# Design review: a minibinder for a four-helix bundle protein

The target is a four-helix bundle protein from the Bacteroidota/Chlorobiota group, or possibly one domain of it.

Target sequence: MFLHFGTYTIMENEYDSFEDLWIWQEAMQICYEIYDCMKNCRDFKLRDQICDSSVSIPSNIAEGFELNTDRAFIRHLYISKGSGGELRTQLYVAIRQNYIPEIKGQQLVNRIKRLCAGIQNFITARKNNSHRKPT

Starting binder sequence: NELVERRAKELVKQAVELGLSLNDVIGFAFTFLNKAEEIMKTSPEEEIDAKIDALYEEFQARIEEHARRKQ

Folding the sequences together gives this model.
Amino acid sequence: MFLHFGTYTIMENEYDSFEDLWIWQEAMQICYEIYDCMKNCRDFKLRDQICDSSVSIPSNIAEGFELNTDRAFIRHLYISKGSGGELRTQLYVAIRQNYIPEIKGQQLVNRIKRLCAGIQNFITARKNNSHRKPT
Amino acid sequence: NELVERRAKELVKQAVELGLSLNDVIGFAFTFLNKAEEIMKTSPEEEIDAKIDALYEEFQARIEEHARRKQ
Repeated sequence: MFLHFGTYTIMENEYDSFEDLWIWQEAMQICYEIYDCMKNCRDFKLRDQICDSSVSIPSNIAEGFELNTDRAFIRHLYISKGSGGELRTQLYVAIRQNYIPEIKGQQLVNRIKRLCAGIQNFITARKNNSHRKPT
Repeated sequence: NELVERRAKELVKQAVELGLSLNDVIGFAFTFLNKAEEIMKTSPEEEIDAKIDALYEEFQARIEEHARRKQ
């Protein structure tokens, strides 16, 4: 589901760290669940790829935040969304191969879709803020 | 599910109107959606709408309390 938040202004200094961001917190929870689901999987190539994609999402959120400009944050948020697309693709394969129970796998897919929608809302808000600021 | 989508949009509107931060608006909205999906997948069909509305009322109250503490 895609939610529209209208025009939103991000307040400066509202967040002390990337750990305060819901998008990072949710990405970490998904990452933990991926590792739990895959820990006994003997398809080592797929397991490594899916786990790498799951770590990449929160890692890029954190990296973009620490680079401390709107441009760097937006760029890394797009990379995180890209890793979300990779992870969803890998989850569909894992479900098809019966490595993950279908209900659990589909729940994870839907959580990732919602996470990526949340990431997009952060991107949109940052773009709107930068377009309104005098340079 | 149209009820879930409508309630999520109502929660977003409430949170924005109360001046919650973007992070908090996203957090409340997507947490509601995650819990609503679990209700739909684990509950008898005849109970889903009532459970979604109960969840919605819980989140309305949580948003209001959050806004009150931040002000």

Every structure and binding outcome here comes from computation rather than experiment.

## Candidate 1

Mutating binder glutamine 14 to methionine leaves predicted affinity about the same. This position in the first helix makes no lasting contact with the target as either residue, which probably explains why polar and hydrophobic side chains fare alike. The starting design remains the baseline.

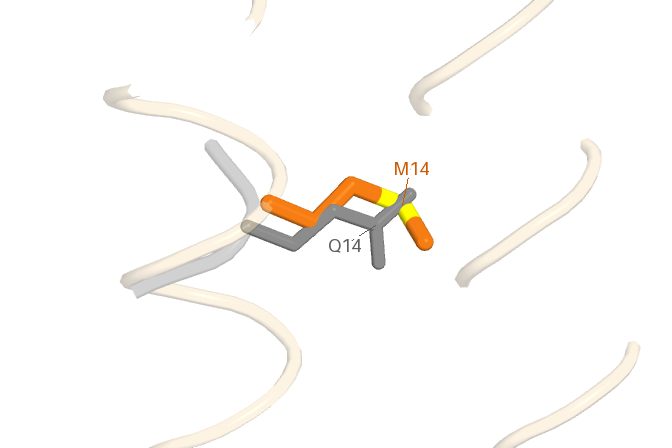
Glutamine 14 to methionine, with the old side chain gray and the new one orange; target residues, blue in these close-ups, are too distant to appear. Dashes in these pictures mark polar contacts in a single prediction; a bond that most other predictions lack is treated as absent in the text.

## Candidate 2

With isoleucine 26 to phenylalanine, in the binder's second helix, predicted affinity falls. Ile26 nestles among the target's Phe5, Trp22, Asn121 and Phe122. Phenylalanine keeps the other contacts but loses Trp22, suggesting that a branched aliphatic side chain fits this aromatic patch better than a large, flat ring. Ile26 stays.

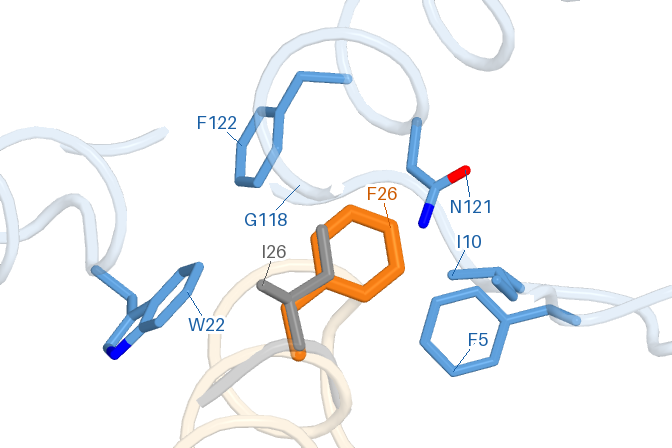
Isoleucine 26 to phenylalanine, among target residues including Phe5, Trp22, Asn121 and Phe122.

## Candidate 3

Changing asparagine 34 to glutamate, also in the binder's second helix, makes little difference to predicted affinity. Asn34 hydrogen-bonds to the target's Glu26. Glutamate instead forms a salt bridge with target Arg111 and leans against Arg114, but brings its negative charge close to Glu26. Attraction and repulsion may roughly cancel, and the baseline is unchanged.

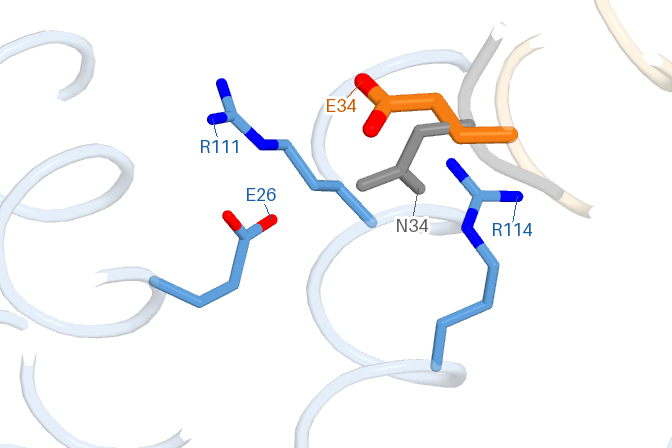
Asparagine 34 to glutamate, with target Glu26, Arg111 and Arg114.

## Candidate 4

The mutation is leucine 33 to glutamate in the binder's second helix, and predicted affinity rises. Leu33 lies against the target's Met1 and Arg114, whereas glutamate keeps only Arg114. Binder Val16 also loses touch with target Tyr8. An acidic side chain may suit the arginine's positive surroundings, but no salt bridge appears, so the contacts alone do not explain the gain. Glu33 joins the baseline.

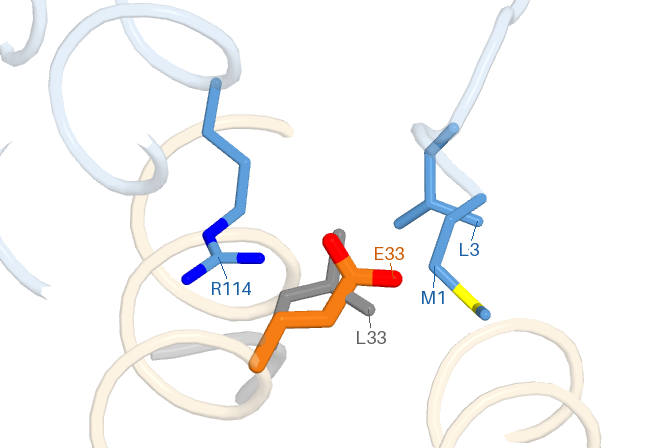
Leucine 33 to glutamate, with target Met1, Leu3 and Arg114.

## Candidate 5

When binder glutamate 38 becomes glutamine, predicted affinity falls sharply, and the complex can no longer be modelled with confidence. Glu38, in the second helix, only grazes the target's Gln107. The mutation removes a negative charge while preserving size, so the charge may matter, though such a marginal contact cannot account for the drop. Glu38 is retained.

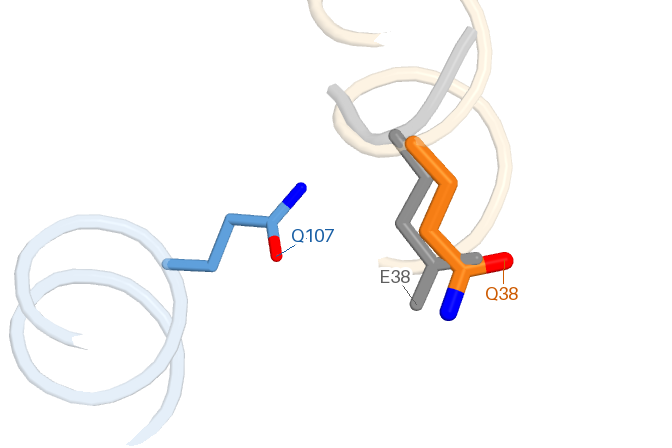
Glutamate 38 to glutamine, overlaid on the baseline pose near target Gln107.

## Candidate 6

Aspartate 24 to glutamine, near the start of the binder's second helix, gives much lower predicted affinity and no reliable binding position. Asp24 has no persistent target contact in the baseline, so the interface offers no explanation. Acidic residues often stabilize the first turn of a helix, and that may be its role here. The mutation is dropped.

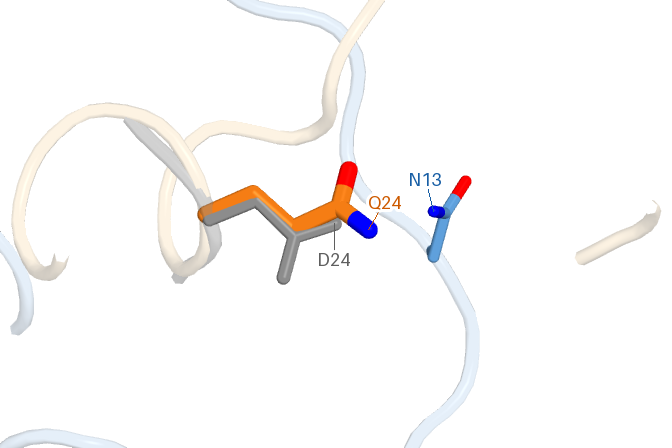
Aspartate 24 to glutamine, overlaid on the baseline pose near target Asn13.

## Candidate 7

For binder valine 25 to threonine, predicted affinity is higher. Val25, early in the second helix, rests against the target's Phe5. Threonine has a similar branched shape with a hydroxyl in place of a methyl, and it makes no consistent target contact in this model. Meanwhile, binder Leu22 picks up target Asn121. A small adjustment in how the helix sits could be responsible, although the cause is unclear. Thr25 is carried forward.

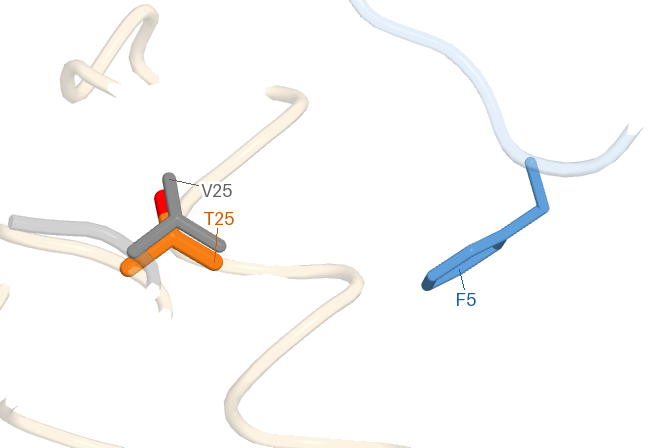
Valine 25 to threonine, beside target Phe5.

## Candidate 8

Shortening binder leucine 22 to valine makes predicted affinity fall steeply. From the start of the second helix, Leu22 reaches the target's Ile10, Asn121 and Phe122. Valine touches Phe5 and Phe122 instead, and the binder shifts on the target.

Other contacts rearrange too: binder Val12 leaves target Phe5, and binder Ile26 leaves target Trp22. New ones, including a salt bridge from binder Glu33 to target Arg114, do not compensate. Leucine's reach and shape seem to help seat the helix, and it stays.

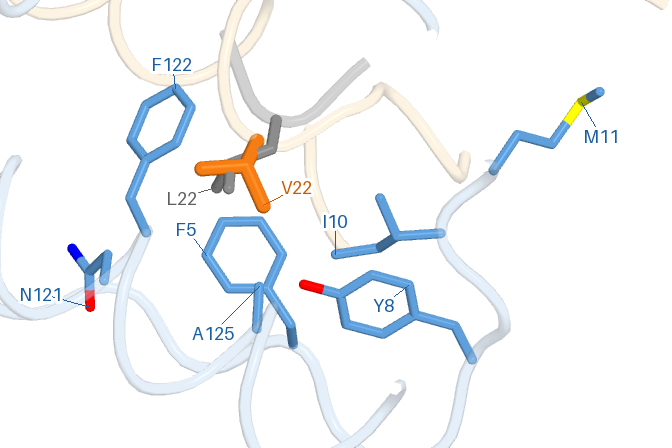
Leucine 22 to valine, among target residues including Phe5, Ile10, Asn121 and Phe122.

## Candidate 9

With binder glutamate 37 to lysine, predicted affinity is far lower, and the binder's placement becomes uncertain. Glu37, in the second helix, lies against the target's Asn110, hydrogen-bonds to it and forms a salt bridge with Arg114. Lysine cannot make that bridge and would probably be repelled by the arginine. The baseline keeps Glu37.

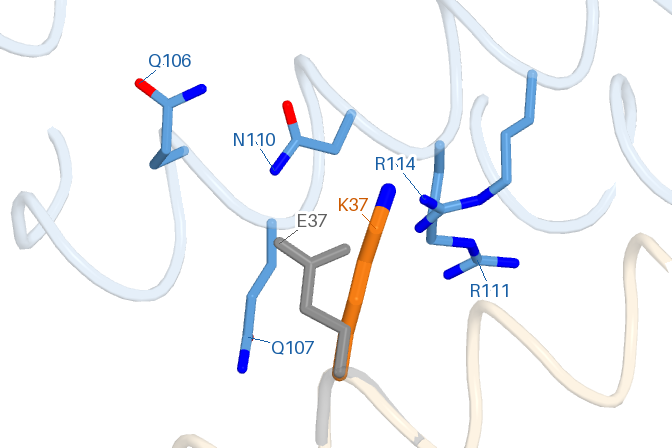
Glutamate 37 to lysine, overlaid on the baseline pose near target Asn110, Arg111 and Arg114.

## Candidate 10

Replacing binder glycine 27 with phenylalanine brings a large fall in predicted affinity, leaving no dependable model of the complex. Gly27, in the second helix, just brushes the target's Trp22. Having no side chain may be what lets the helix approach the tryptophan, in which case a bulky ring would obstruct it. Gly27 remains.

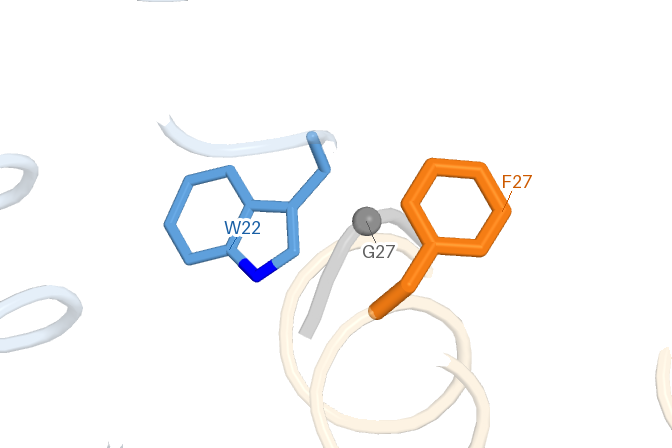
Glycine 27 to phenylalanine, beside target Trp22.

## Candidate 11

Binder leucine 22 to methionine gives much lower predicted affinity. No trustworthy bound arrangement emerges to replace leucine's fit against target Ile10, Asn121 and Phe122. Methionine is hydrophobic too, but longer, unbranched and more flexible. Together with the valine result, this suggests that the site selects for leucine's shape as well as its hydrophobicity. The baseline holds.

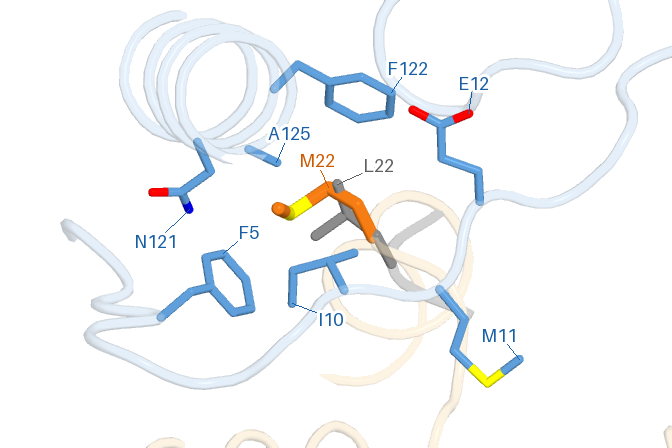
Leucine 22 to methionine, among target residues including Ile10, Asn121 and Phe122.

## Candidate 12

On mutating binder glutamate 37 to tyrosine, predicted affinity falls markedly. The ring lies against the target's Arg114, but this position loses both its salt bridge and its contacts with Asn110. Binder Glu33 now forms a bridge to Arg114, while binder Phe30 trades target Ala117 for Glu26 and Leu115. Neither the ring nor the relocated bridge appears to substitute for an acid at position 37, so Glu37 stays.

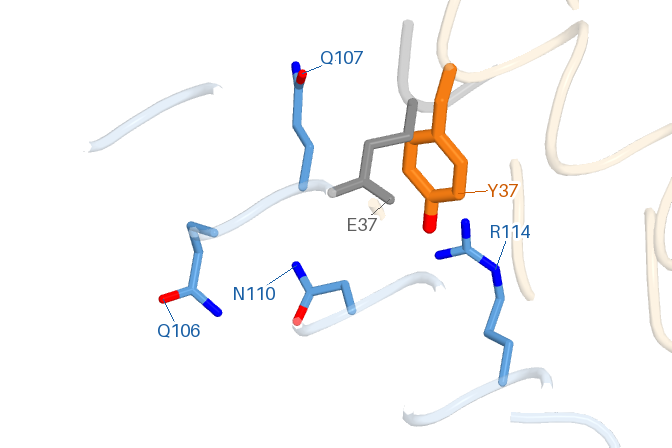
Glutamate 37 to tyrosine, with target Gln106, Gln107, Asn110 and Arg114.

## Candidate 13

The binder carries asparagine 34 to aspartate, and predicted affinity is lower. In the current baseline, Asn34 hydrogen-bonds to both Glu26 and Arg114 of the target. Aspartate forms a salt bridge with Arg114, as does binder Glu33, but gives up the bond to Glu26. Binder Glu37 also loses target Asn110, and binder Ile26 loses target Gly118.

An amide can donate and accept hydrogen bonds, which suits a site between opposite charges. The longer glutamate may have escaped a penalty earlier by reaching target Arg111. Asn34 is kept.

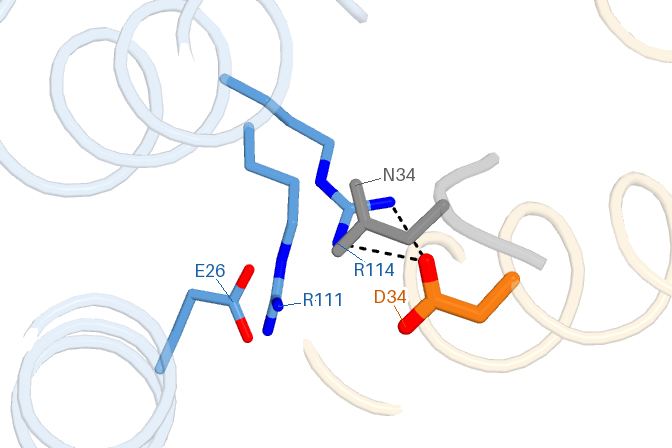
Asparagine 34 to aspartate, with target Glu26, Arg111 and Arg114.

## Candidate 14

When binder lysine 41 becomes valine, predicted affinity rises. Lys41, late in the second helix, makes only glancing contact with the target's Gln107. Valine settles against target Ile103, and binder Glu37 gains a contact with Gln107. The improvement plausibly comes from replacing a long, charged side chain with a compact hydrophobic partner for the isoleucine. Val41 enters the baseline.

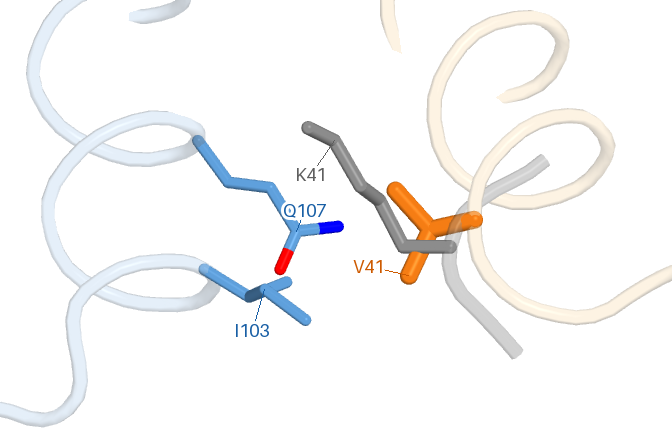
Lysine 41 to valine, with target Ile103 and Gln107.

## Candidate 15

Binder glutamate 37 to tyrosine is tested with Val41 present, and predicted affinity again falls sharply. This time the binder cannot be placed with confidence. The mutation removes a side chain that touches target Gln107, hydrogen-bonds to Asn110 and pairs with Arg114, and the new hydrophobic contact nearby does not seem to cover the loss. Glu37 remains.

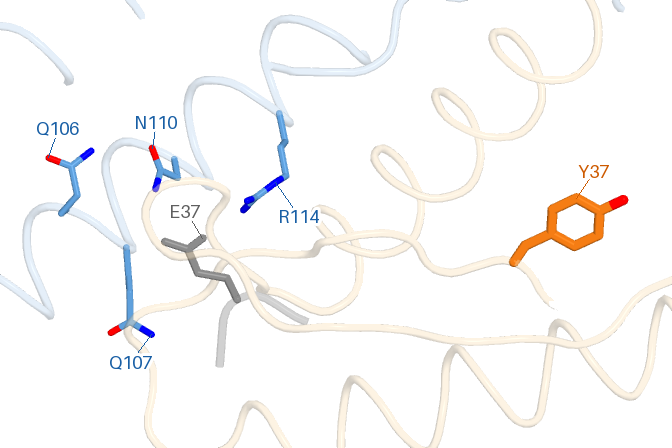
Glutamate 37 to tyrosine, overlaid on the baseline pose near target Gln107, Asn110 and Arg114.

## Candidate 16

With binder glutamate 37 to aspartate, predicted affinity is essentially unchanged. The shorter acid no longer reaches the target's Gln107 or Asn110, but keeps the salt bridge with Arg114. Given the lysine and tyrosine results, that charge pairing appears to be the position's main contribution. With no clear gain, the baseline retains glutamate.

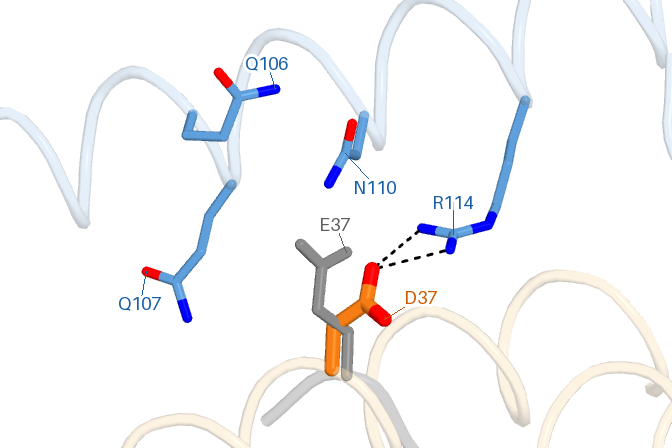
Glutamate 37 to aspartate, with target Gln107, Asn110 and Arg114.

## Candidate 17

Changing binder phenylalanine 30 to histidine makes predicted affinity fall. Phe30, in the second helix, spans the target's Leu3, Phe5, Trp22, Arg114, Ala117 and Gly118. Histidine keeps only Leu3 and Trp22, and the backbone hydrogen bond from binder Leu20 to target Tyr8 disappears. The smaller, more polar ring probably fills this largely hydrophobic site less well. Phe30 stays.

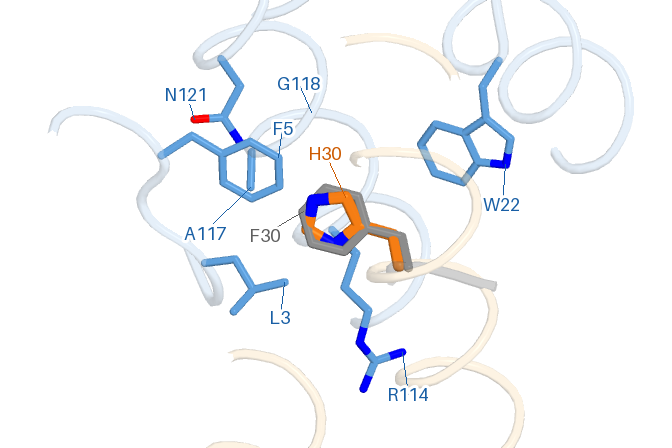
Phenylalanine 30 to histidine, among target residues including Leu3, Phe5, Trp22, Arg114, Ala117 and Gly118.

## The final design

Candidate 14 is the best overall, combining leucine 33 to glutamate, valine 25 to threonine and lysine 41 to valine. Its predicted affinity is much higher than the starting design's, and its interface is modelled with confidence.

Final binder sequence: NELVERRAKELVKQAVELGLSLNDTIGFAFTFENKAEEIMVTSPEEEIDAKIDALYEEFQARIEEHARRKQ

In this model, binder Thr25 touches target Phe5 and hydrogen-bonds to Tyr8. These contacts suit threonine's methyl and hydroxyl groups, although neither was evident when the mutation was introduced.

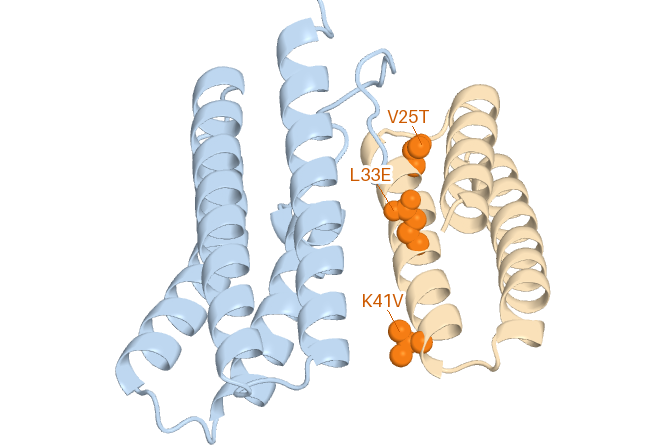
The final complex, with the target pale blue, the binder pale orange and the side chains that differ from the start as orange spheres.

## What the target wants from a binder

The predictions favor a helix with closely fitted hydrophobic side chains: Leu22 against the target's Asn121 and Phe122, Ile26 among its Phe5, Trp22 and Phe122, and Phe30 between its Leu3, Trp22 and Gly118. Binder Gly27 appears to leave room for target Trp22, and threonine is preferred to valine at position 25. Binder Ala8, Val12, Val16 and Asn23 add contacts, but their preferences are untested.

Further along, the models favor an acid at binder position 37, either glutamate or aspartate, to pair with target Arg114. They also support glutamate at 33, asparagine at 34 to link the target's Glu26 and Arg114, and valine at 41 against its Ile103.

The predictions argue against valine or methionine at binder position 22, phenylalanine at 26 or 27, histidine at 30, aspartate at 34, and lysine or tyrosine at 37. They also favor leaving binder Asp24 and Glu38 in place, since glutamine at either sharply lowers predicted affinity even though they make little or no direct contact with the target.